The target was a TNT domain-containing protein from Bacilli, possibly just one domain of it.

Target sequence: MGAIPPSGTSQVSNATEKMKEVLQKYDLNLNGGGRQTDDIIKETSKAFEPEKVTLKNGETAYKSARGELVRSPDYLDEAGEIKWPPKGTDGFVCDSGGKPIKTDANLKAGQVIDRYGDPFGKFTSPVEEGKILEYDTRGLPYPESVKPYHQCEVTKDINLENVKEAFNSLNGSAKDELMDDMRDFNFTFEDIANPQKGKIAEVFGAGGGTQIQLGTVVDWYERLGLMKELK

Starting minibinder: MRRFRRVKFFFYGERLTVEEAAEIIARVRERIRGVELTLKRKSRGKFSLEIPSDKKISEEDIEFILDLLRRIAGGSSEVKVRAEEE

In silico complex, binder last:
């Protein structure tokens, strides 16, 4: 029942084989009554000292308990975990009730947005008159060099009429896929049509940059023909 | 008190390593004693974690798994859950 799409078959096969190896190792440890797992968790609860690493470009980074790279040890808690902002805030500045302060982004054709990361993310920043926001204002814990940088240009005004027209232009399998994703990831055509913007809090760095939260991942805006990647 | 069944989690992952997948499975199985999980790749960059459809779990268990997936899947990724309350 868990058939995997043909386009990812070889990569999935390698990952599945390595996953079986790792699971076999963990099954042996977990079947010991969970004691080894509990011991590992208890060991990680001691005061964590992050490993300092020098990146290829000379940047200093720090390893989290999970091996992720962060640009400051202050971004890690005592267990070595990244201090993500409170659930539901998405890194935005919040009002006194803890609610993110956001307004409609009203993205228009010709506007450019950028992102550090692959297209399976919803969080972007504006590029205005060619000016890219300083990295430290974006609320990102990772060193700048760790994630690929991408820009997209909005090719049609982002509004409900254009979103629906774009959906109707998809072939049947792409329509089905978007409808599945809308159900599974709980977003609507209205969400796609209404990206939100606000200021980033001082969570990872200075903050204060403008963040644009899309209604779905960049990948879908590109597949809908509402945005295109710039080179 | 509140119990849920047919629980599925959906999340984005730039890259979900074998080690990360194993950690997700191990931690959930430890929390929900020996539960059989299905971790599927829906398509490139998209994943689901499925609890057996007849297994009933608490709201606290759901929150634990959501937090775990958010931490492992890269923080800014949105994690969604579908469930039926008993």
């Amino acid at each position: 029942m868990g058939a995997i799409p043909p386009s990812g078959t070889s990569q999935v096969s390698n990952a599945t084989e390595k996953m079986k190896e790792v699971l076999q190792k963990y099954d042996l440890n977990l079947n010991g009554g969970g004691r080894q797992t509990d011991d590992i968790i208890k060991e990680t609860s001691k005061a964590f000292e992050p490993e300092k690493v020098t990146l290829k470009n000379g940047e200093t980074a720090y390893k989290s308990a999970r091996g992720e790279l962060v640009r400051s040890p202050d971004y890690l808690d005592e267990a070595g975990e990244i201090k993500w902002p409170p659930k539901g805030t998405d890194g935005f500045v919040c009002d006194s009730g803890g609610k993110p302060i956001k307004t409609d982004a009203n993205l228009k054709a010709g506007q450019v947005i950028d992102r550090y990361g692959d297209p399976f993310g919803k969080f972007t920043s504006p590029v205005e008159e060619g000016k890219i926001l300083e990295y430290d204002t974006r609320g990102l814990p990772y060193p700048e060099s760790v994630k690929p940088y991408h820009q997209c240009e909005v090719t049609k005004d982002i509004n409900l009429e254009n979103v629906k027209e774009a959906f109707n232009s998809l072939n049947g399998s792409a329509k089905d896929e978007l409808m599945d994703d809308m159900r599974d990831f709980n977003f609507t055509f209205e969400d796609i049509a209404n990206p939100q913007k606000g200021k980033i809090a001082e969570v990872f760095g200075a903050g204060g940059g403008t963040q644009i939260q899309l209604g779905t991942v960049v990948d879908w805006y590109e597949r809908l023909g509402l945005m295109k990647e710039l080179k | 008190m509140r119990r849920f069944r047919r629980v599925k989690f959906f999340f984005y992952g730039e890259r979900l390593t074998v080690e990360e997948a194993a950690e997700i499975i191990a931690r959930v199985r430890e929390r929900i004693r020996g539960v059989e999980l299905t971790l599927k790749r829906k398509s490139r960059g998209k994943f689901s974690l499925e609890i057996p459809s007849d297994k009933k779990i608490s709201e606290e268990d759901i929150e634990f798994i959501l937090d775990l997936l958010r931490r492992i899947a890269g923080g800014s990724s949105e994690v969604k859950v579908r469930a039926e309350e008993e």

All structures and binding effects described here came from computational prediction, not from laboratory measurement.

## Variant 1: F10L and E30L

With F10L and E30L in place, the binder was predicted to bind far worse than the starting design, the first baseline. F10, on the binder's first strand, had rested against target D184 and F185, whereas leucine reached only D184. In the first helix, E30L removed a likely repulsion with target D38 but also gave up contact with target T37. The binder moved, and its K42 lost a salt bridge to target D184. Losing the ring against F185 may have mattered, though neither substitution was isolated.

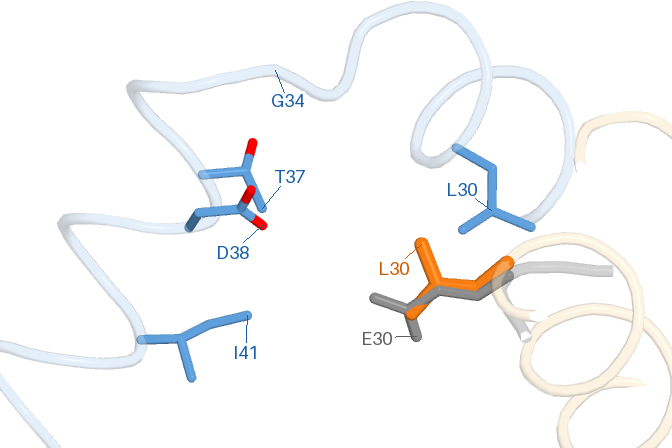
E30L near target T37, D38 and I41, with the old side chain gray, the new one orange and target residues blue. Here and below, any dashes link polar atoms that lie close in one sampled model; the text goes by what most predictions agree on, which may be fewer bonds.

## Variant 2: A21M and R70Q

Carrying A21M and R70Q, the binder was expected to bind worse than the baseline. A21, in the first helix, had only grazed target M19, and the longer methionine found no lasting partner. In the second helix, glutamine ended R70's like-charge pairing with target K87 but forfeited their contact. Binder I72 also left target R66. Relieving a repulsion was apparently not enough to offset these losses.

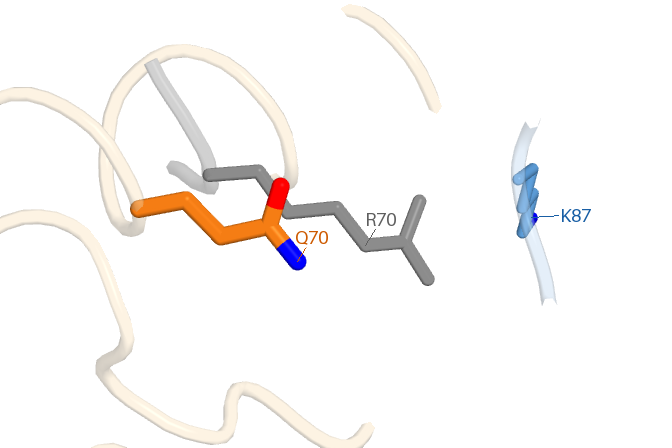
R70Q beside target K87.

## Variant 3: Y12I and K46Y

For Y12I with K46Y, the predicted verdict was a large loss. The model could not place the binder reliably, leaving no new contacts to interpret. Y12, on the first strand, had lain against hydrophobic target F185 and V217, while K46, on the third, had formed salt bridges with target E177 and D181. Removing the ring, the charge or both could have been responsible.

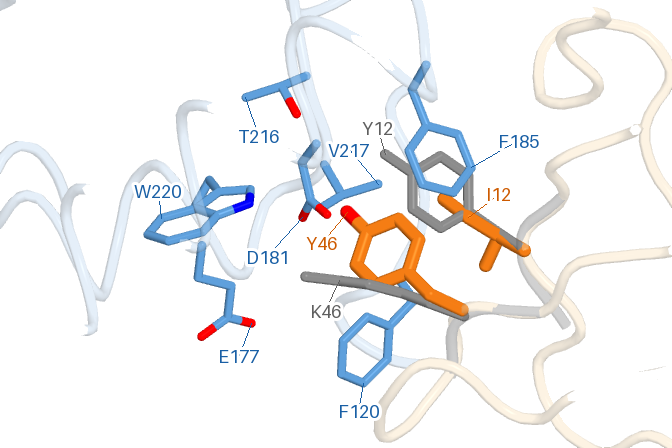
Y12I and K46Y laid onto the earlier design's pose, near target E177, D181, F185 and V217.

## Variant 4: F10Y and G74V

Once F10Y and G74V were introduced, modelled binding fell far below the baseline. Tyrosine kept F10's contacts with target D184 and F185. The binder's loop residue 74 went from brushing target W84 and Y142 to brushing E68, Y142 and K147, and the binder settled differently. These contacts do not explain so large a drop. A branched valine might strain a loop shaped around glycine, but the tyrosine could also have contributed.

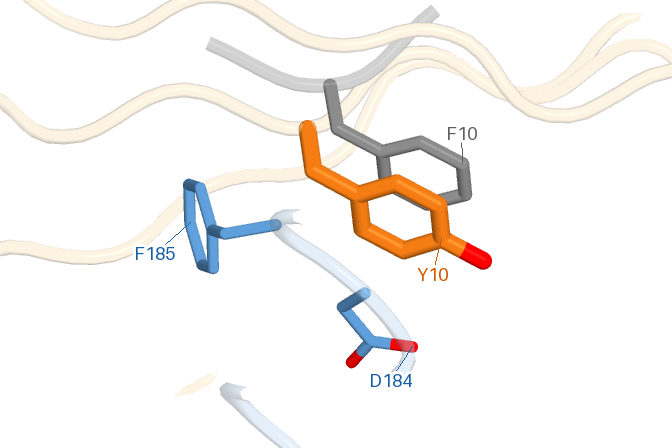
F10Y beside target D184 and F185.

## Variant 5: S76L

The binder carrying S76L was predicted to bind worse than the baseline. This loop serine had sat at the fringe of target W84 and F123. Leucine pressed against F123 and also against target D90, and the binder shifted. Placing a greasy side chain beside a carboxylate, which prefers water or polar partners, may have cost more than the aromatic contact returned.

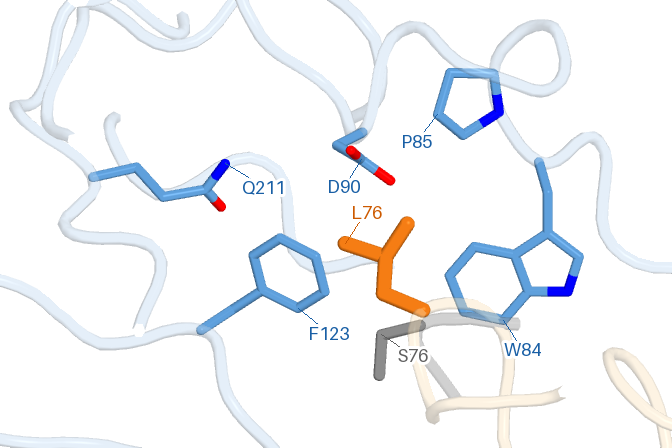
S76L among target W84, D90 and F123.

## Variant 6: E30Y and K46L

The computed verdict on E30Y with K46L was a large loss, with no dependable binding arrangement. Binder E30 had touched target T37, but the more suggestive loss was K46's pairing with target E177 and D181, which leucine cannot reproduce. Both variants that removed this positive charge left the placement uncertain. That pointed to the lysine's importance, although each carried a second substitution.

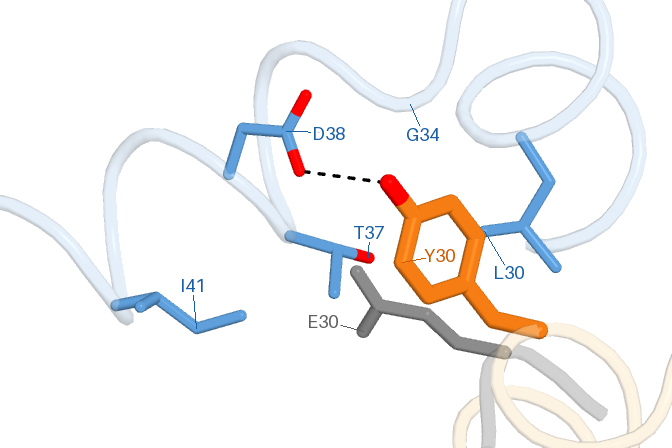
E30Y near target T37, D38 and I41.

## Variant 7: F10Y and A26G

With F10Y and A26G, the binder plausibly bound worse, according to the prediction. Tyrosine again preserved the contacts with target D184 and F185, and binder position 26 had no consistent target partner before or after, so the contacts offered little explanation. Glycine may have loosened the first helix, or the added hydroxyl may have been poorly accommodated as the binder moved.

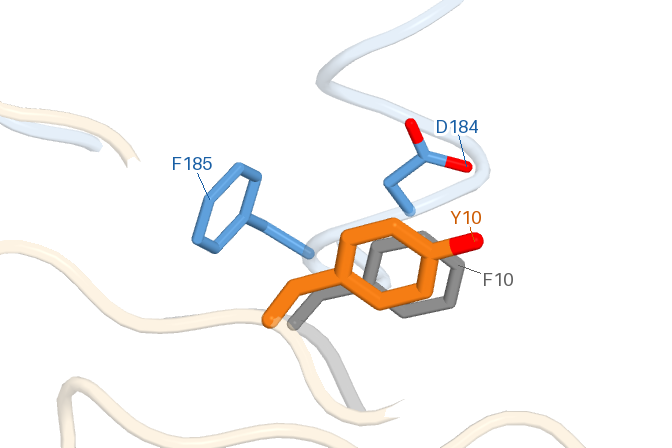
F10Y next to target D184 and F185.

## Variant 8: Y12K

Carrying Y12K alone, the binder was expected to bind far worse than the baseline, and its position on the target became uncertain. Tyrosine had offered a broad ring to target F185 and V217, where lysine supplied a thin, flexible chain with a charged tip. Since isoleucine had also accompanied a large loss here, the site probably needed an aromatic surface rather than just any hydrophobic residue.

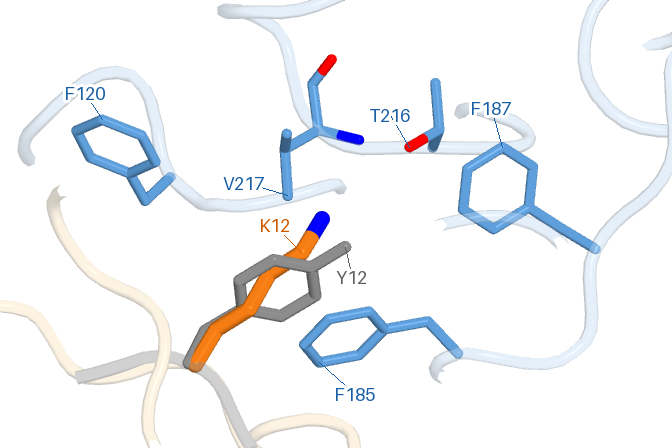
Y12K laid onto the earlier design's pose, near target F120, F185 and V217.

## Variant 9: S76W

For S76W, the predicted verdict was roughly neutral. Tryptophan turned the binder loop's glancing contact with target W84 into a fuller one, with some repositioning. Unlike leucine, it did not press on target D90, which may be why it was tolerated. The extra contact brought no clear benefit, so serine stayed.

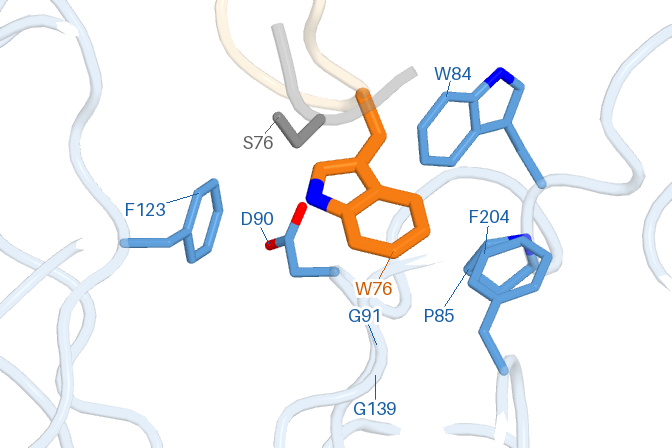
S76W near target W84, D90 and F123.

## Variant 10: R27K and E30R

With R27K and E30R in the first helix, predicted binding improved, and this became the baseline. Lysine lost R27's contact with target I41 and remained near the similarly charged target R66. Arginine at binder position 30 had no regular partner, but removed the negative charge beside target D38. As the binder readjusted, its S43 gained a hydrogen bond to target E177. Better charge matching may have helped, though not conclusively: leucine and tyrosine had also removed that charge, in paired variants that fared badly.

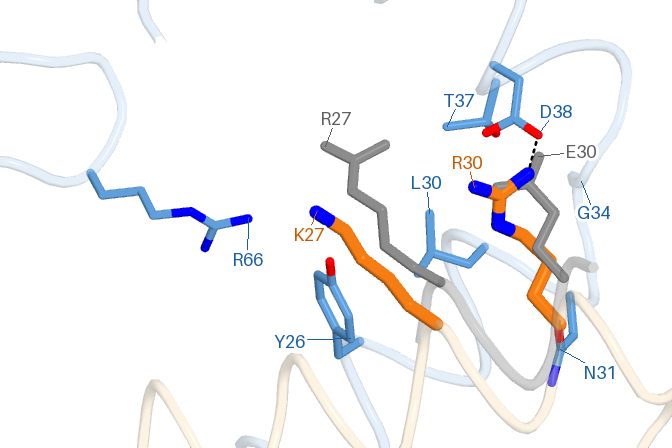
R27K and E30R near target T37, D38 and R66.

## Variant 11: E78D and K80A

Carrying E78D and K80A, the binder was predicted to bind better than the baseline, and both were kept. The shorter aspartate in the binder's loop retained the salt bridge to target K122, escaped the like charge of target D90 and added contact with target F185. On the fourth strand, alanine still touched F185, as lysine had.

Trimming these side chains may have let the binder seat more snugly, since its Y12 now hydrogen-bonded to target D181. The gain, attributable only to the pair, came despite losing the salt bridges from binder K42 to target D184 and binder K46 to target E177.

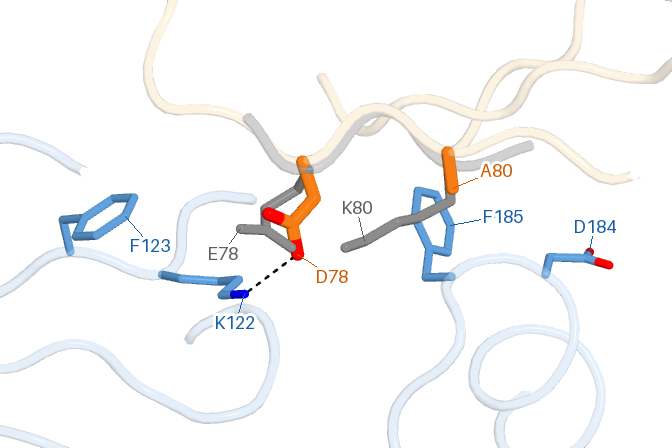
E78D and K80A near target K122 and F185.

## Variant 12: S43R

The computed verdict on S43R was a gain, making it the new baseline. Serine, on the binder's second strand, had offered a hydrogen bond to target E177. Arginine lay along E177 and formed salt bridges with both it and target D181. Its reach and positive charge suited this acidic patch, apparently outweighing the nearby target R223. The adjusted fit also brought binder A22 against target L23 and binder R30 against target L30.

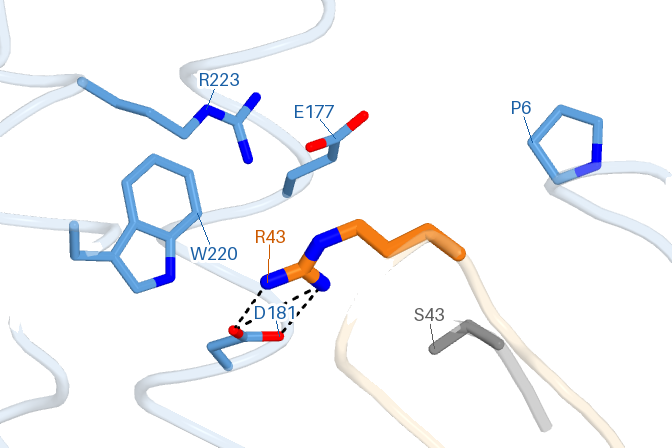
S43R near target E177, D181 and R223.

## Variant 13: E63A

With E63A in place, the binder was predicted to bind about as well as the baseline, which remained unchanged. Alanine in the second helix gave up a salt bridge to target K87, while binder R71 came to rest against target E81. The lost bridge may have been worth little, as is common for exposed charges, or the new contact may have compensated.

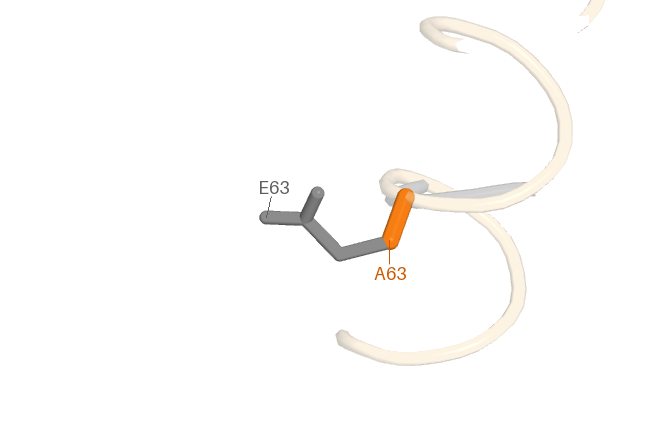
E63A, with the old binder laid onto the new pose and no target residue close enough to draw.

## Variant 14: L39Y and R43M

Carrying L39Y and R43M on its second strand, the binder was expected to bind far worse than the baseline. Tyrosine reached target M19, which leucine had not engaged, but methionine lost arginine's salt bridges to target E177 and D181. The binder shifted, and its E14 lost a backbone hydrogen bond to target D118. Together with S43R, this suggested that position 43 needed charge as well as length, although L39Y may have shared the blame.

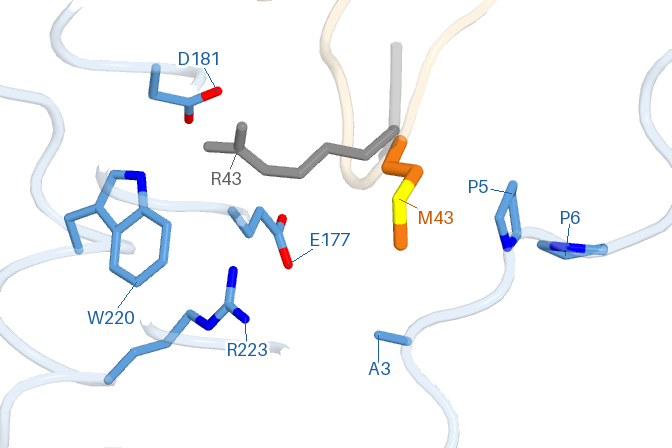
R43M near target E177, D181 and R223.

## Variant 15: F10L and E23A

For F10L with E23A, the predicted verdict was a loss. This time leucine touched both target D184 and F185. Alanine, however, gave up the first helix's salt bridge from E23 to target R66 and its contact with target Y26. Neighboring contacts went too: binder E19 with target K18, and binder A22 with target V22 and L23. E23 may have anchored this helix, but its role was not separated from F10L.

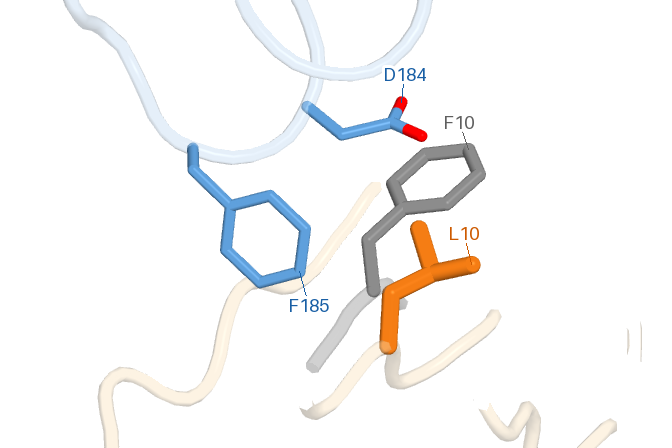
F10L beside target D184 and F185.

## Variant 16: F10I

With F10I alone, modelled binding was weaker than the baseline's. Isoleucine still met target D184 and F185, yet binder Y12 lost contact with target F120, binder V18 with target M19, and the backbone of binder E14 its hydrogen bond to target D118. Phenylalanine's flat ring probably supported the surrounding interface in a way that a branched side chain could not.

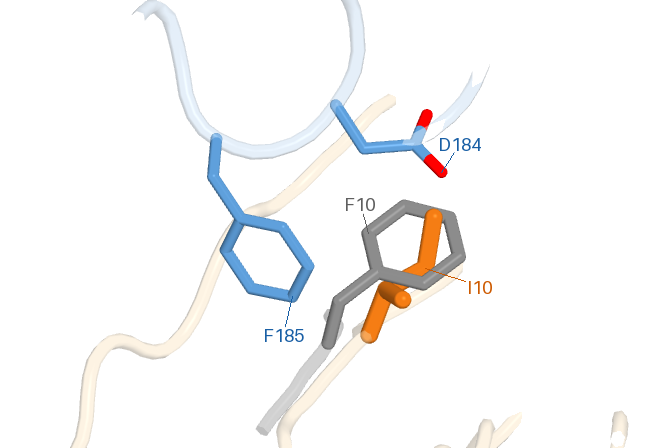
F10I beside target D184 and F185.

## Variant 17: K27F and R82D

Carrying K27F and R82D, the binder was predicted to bind worse than the baseline. Phenylalanine in the first helix traded a like-charge encounter with target R66 for contact with target L30. On the fourth strand, R82 had touched target R183 and formed a salt bridge with target D184. Aspartate might in principle have paired with R183, but it engaged neither residue. Its shorter reach and reversed charge were plausible causes, though K27F was not ruled out.

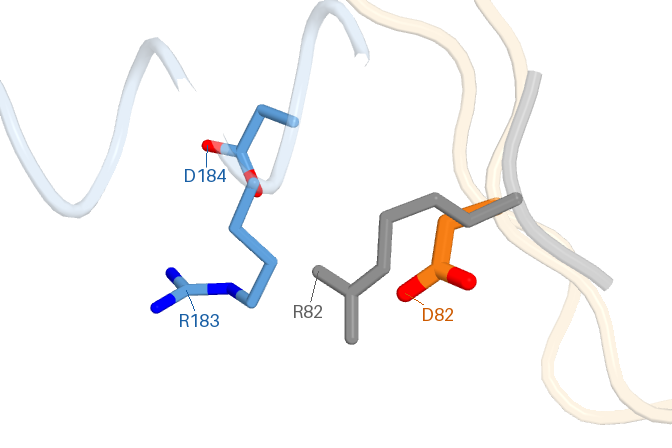
R82D near target R183 and D184.

## The resulting design

The best design was variant 12, combining R27K, E30R, S43R, E78D and K80A. It was predicted to bind far better than the starting design, with a confidently modelled interface.

Final sequence: MRRFRRVKFFFYGERLTVEEAAEIIAKVRRRIRGVELTLKRKRRGKFSLEIPSDKKISEEDIEFILDLLRRIAGGSSDVAVRAEEE

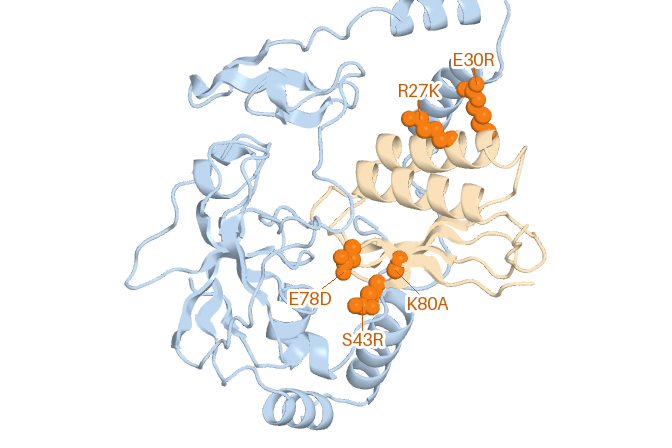
The final complex, with the target pale blue, the binder pale orange and side chains that differ from the start as orange spheres.

The predictions favored an aromatic core bordered by well-placed charges. Binder F10 lay against target D184 and F185, while binder Y12 covered target F120, F185 and V217 and hydrogen-bonded to D181. Every variant replacing either fared worse. Nearby, the compact binder pair D78 and A80 was favored, touching target F185 while preserving the salt bridge to target K122.

The target's acidic E177, D181 and D184 suited long, positive side chains. Binder R43 had the clearest support, with K46 and R82 implicated by paired substitutions. Along the binder's first helix, V18 and A22 met the target's hydrophobic M19, V22 and L23, E23 paired with target R66, and K27 with R30 was preferred to the original pair.

The modelled results argued against aliphatic replacements for the core rings, lysine at binder position 12, neutralizing the charges facing the acidic patch, and leucine at binder position 76 beside target D90. Neither a tryptophan there nor the salt bridge from binder E63 made much predicted difference, so an extra contact alone was no guarantee of a better design.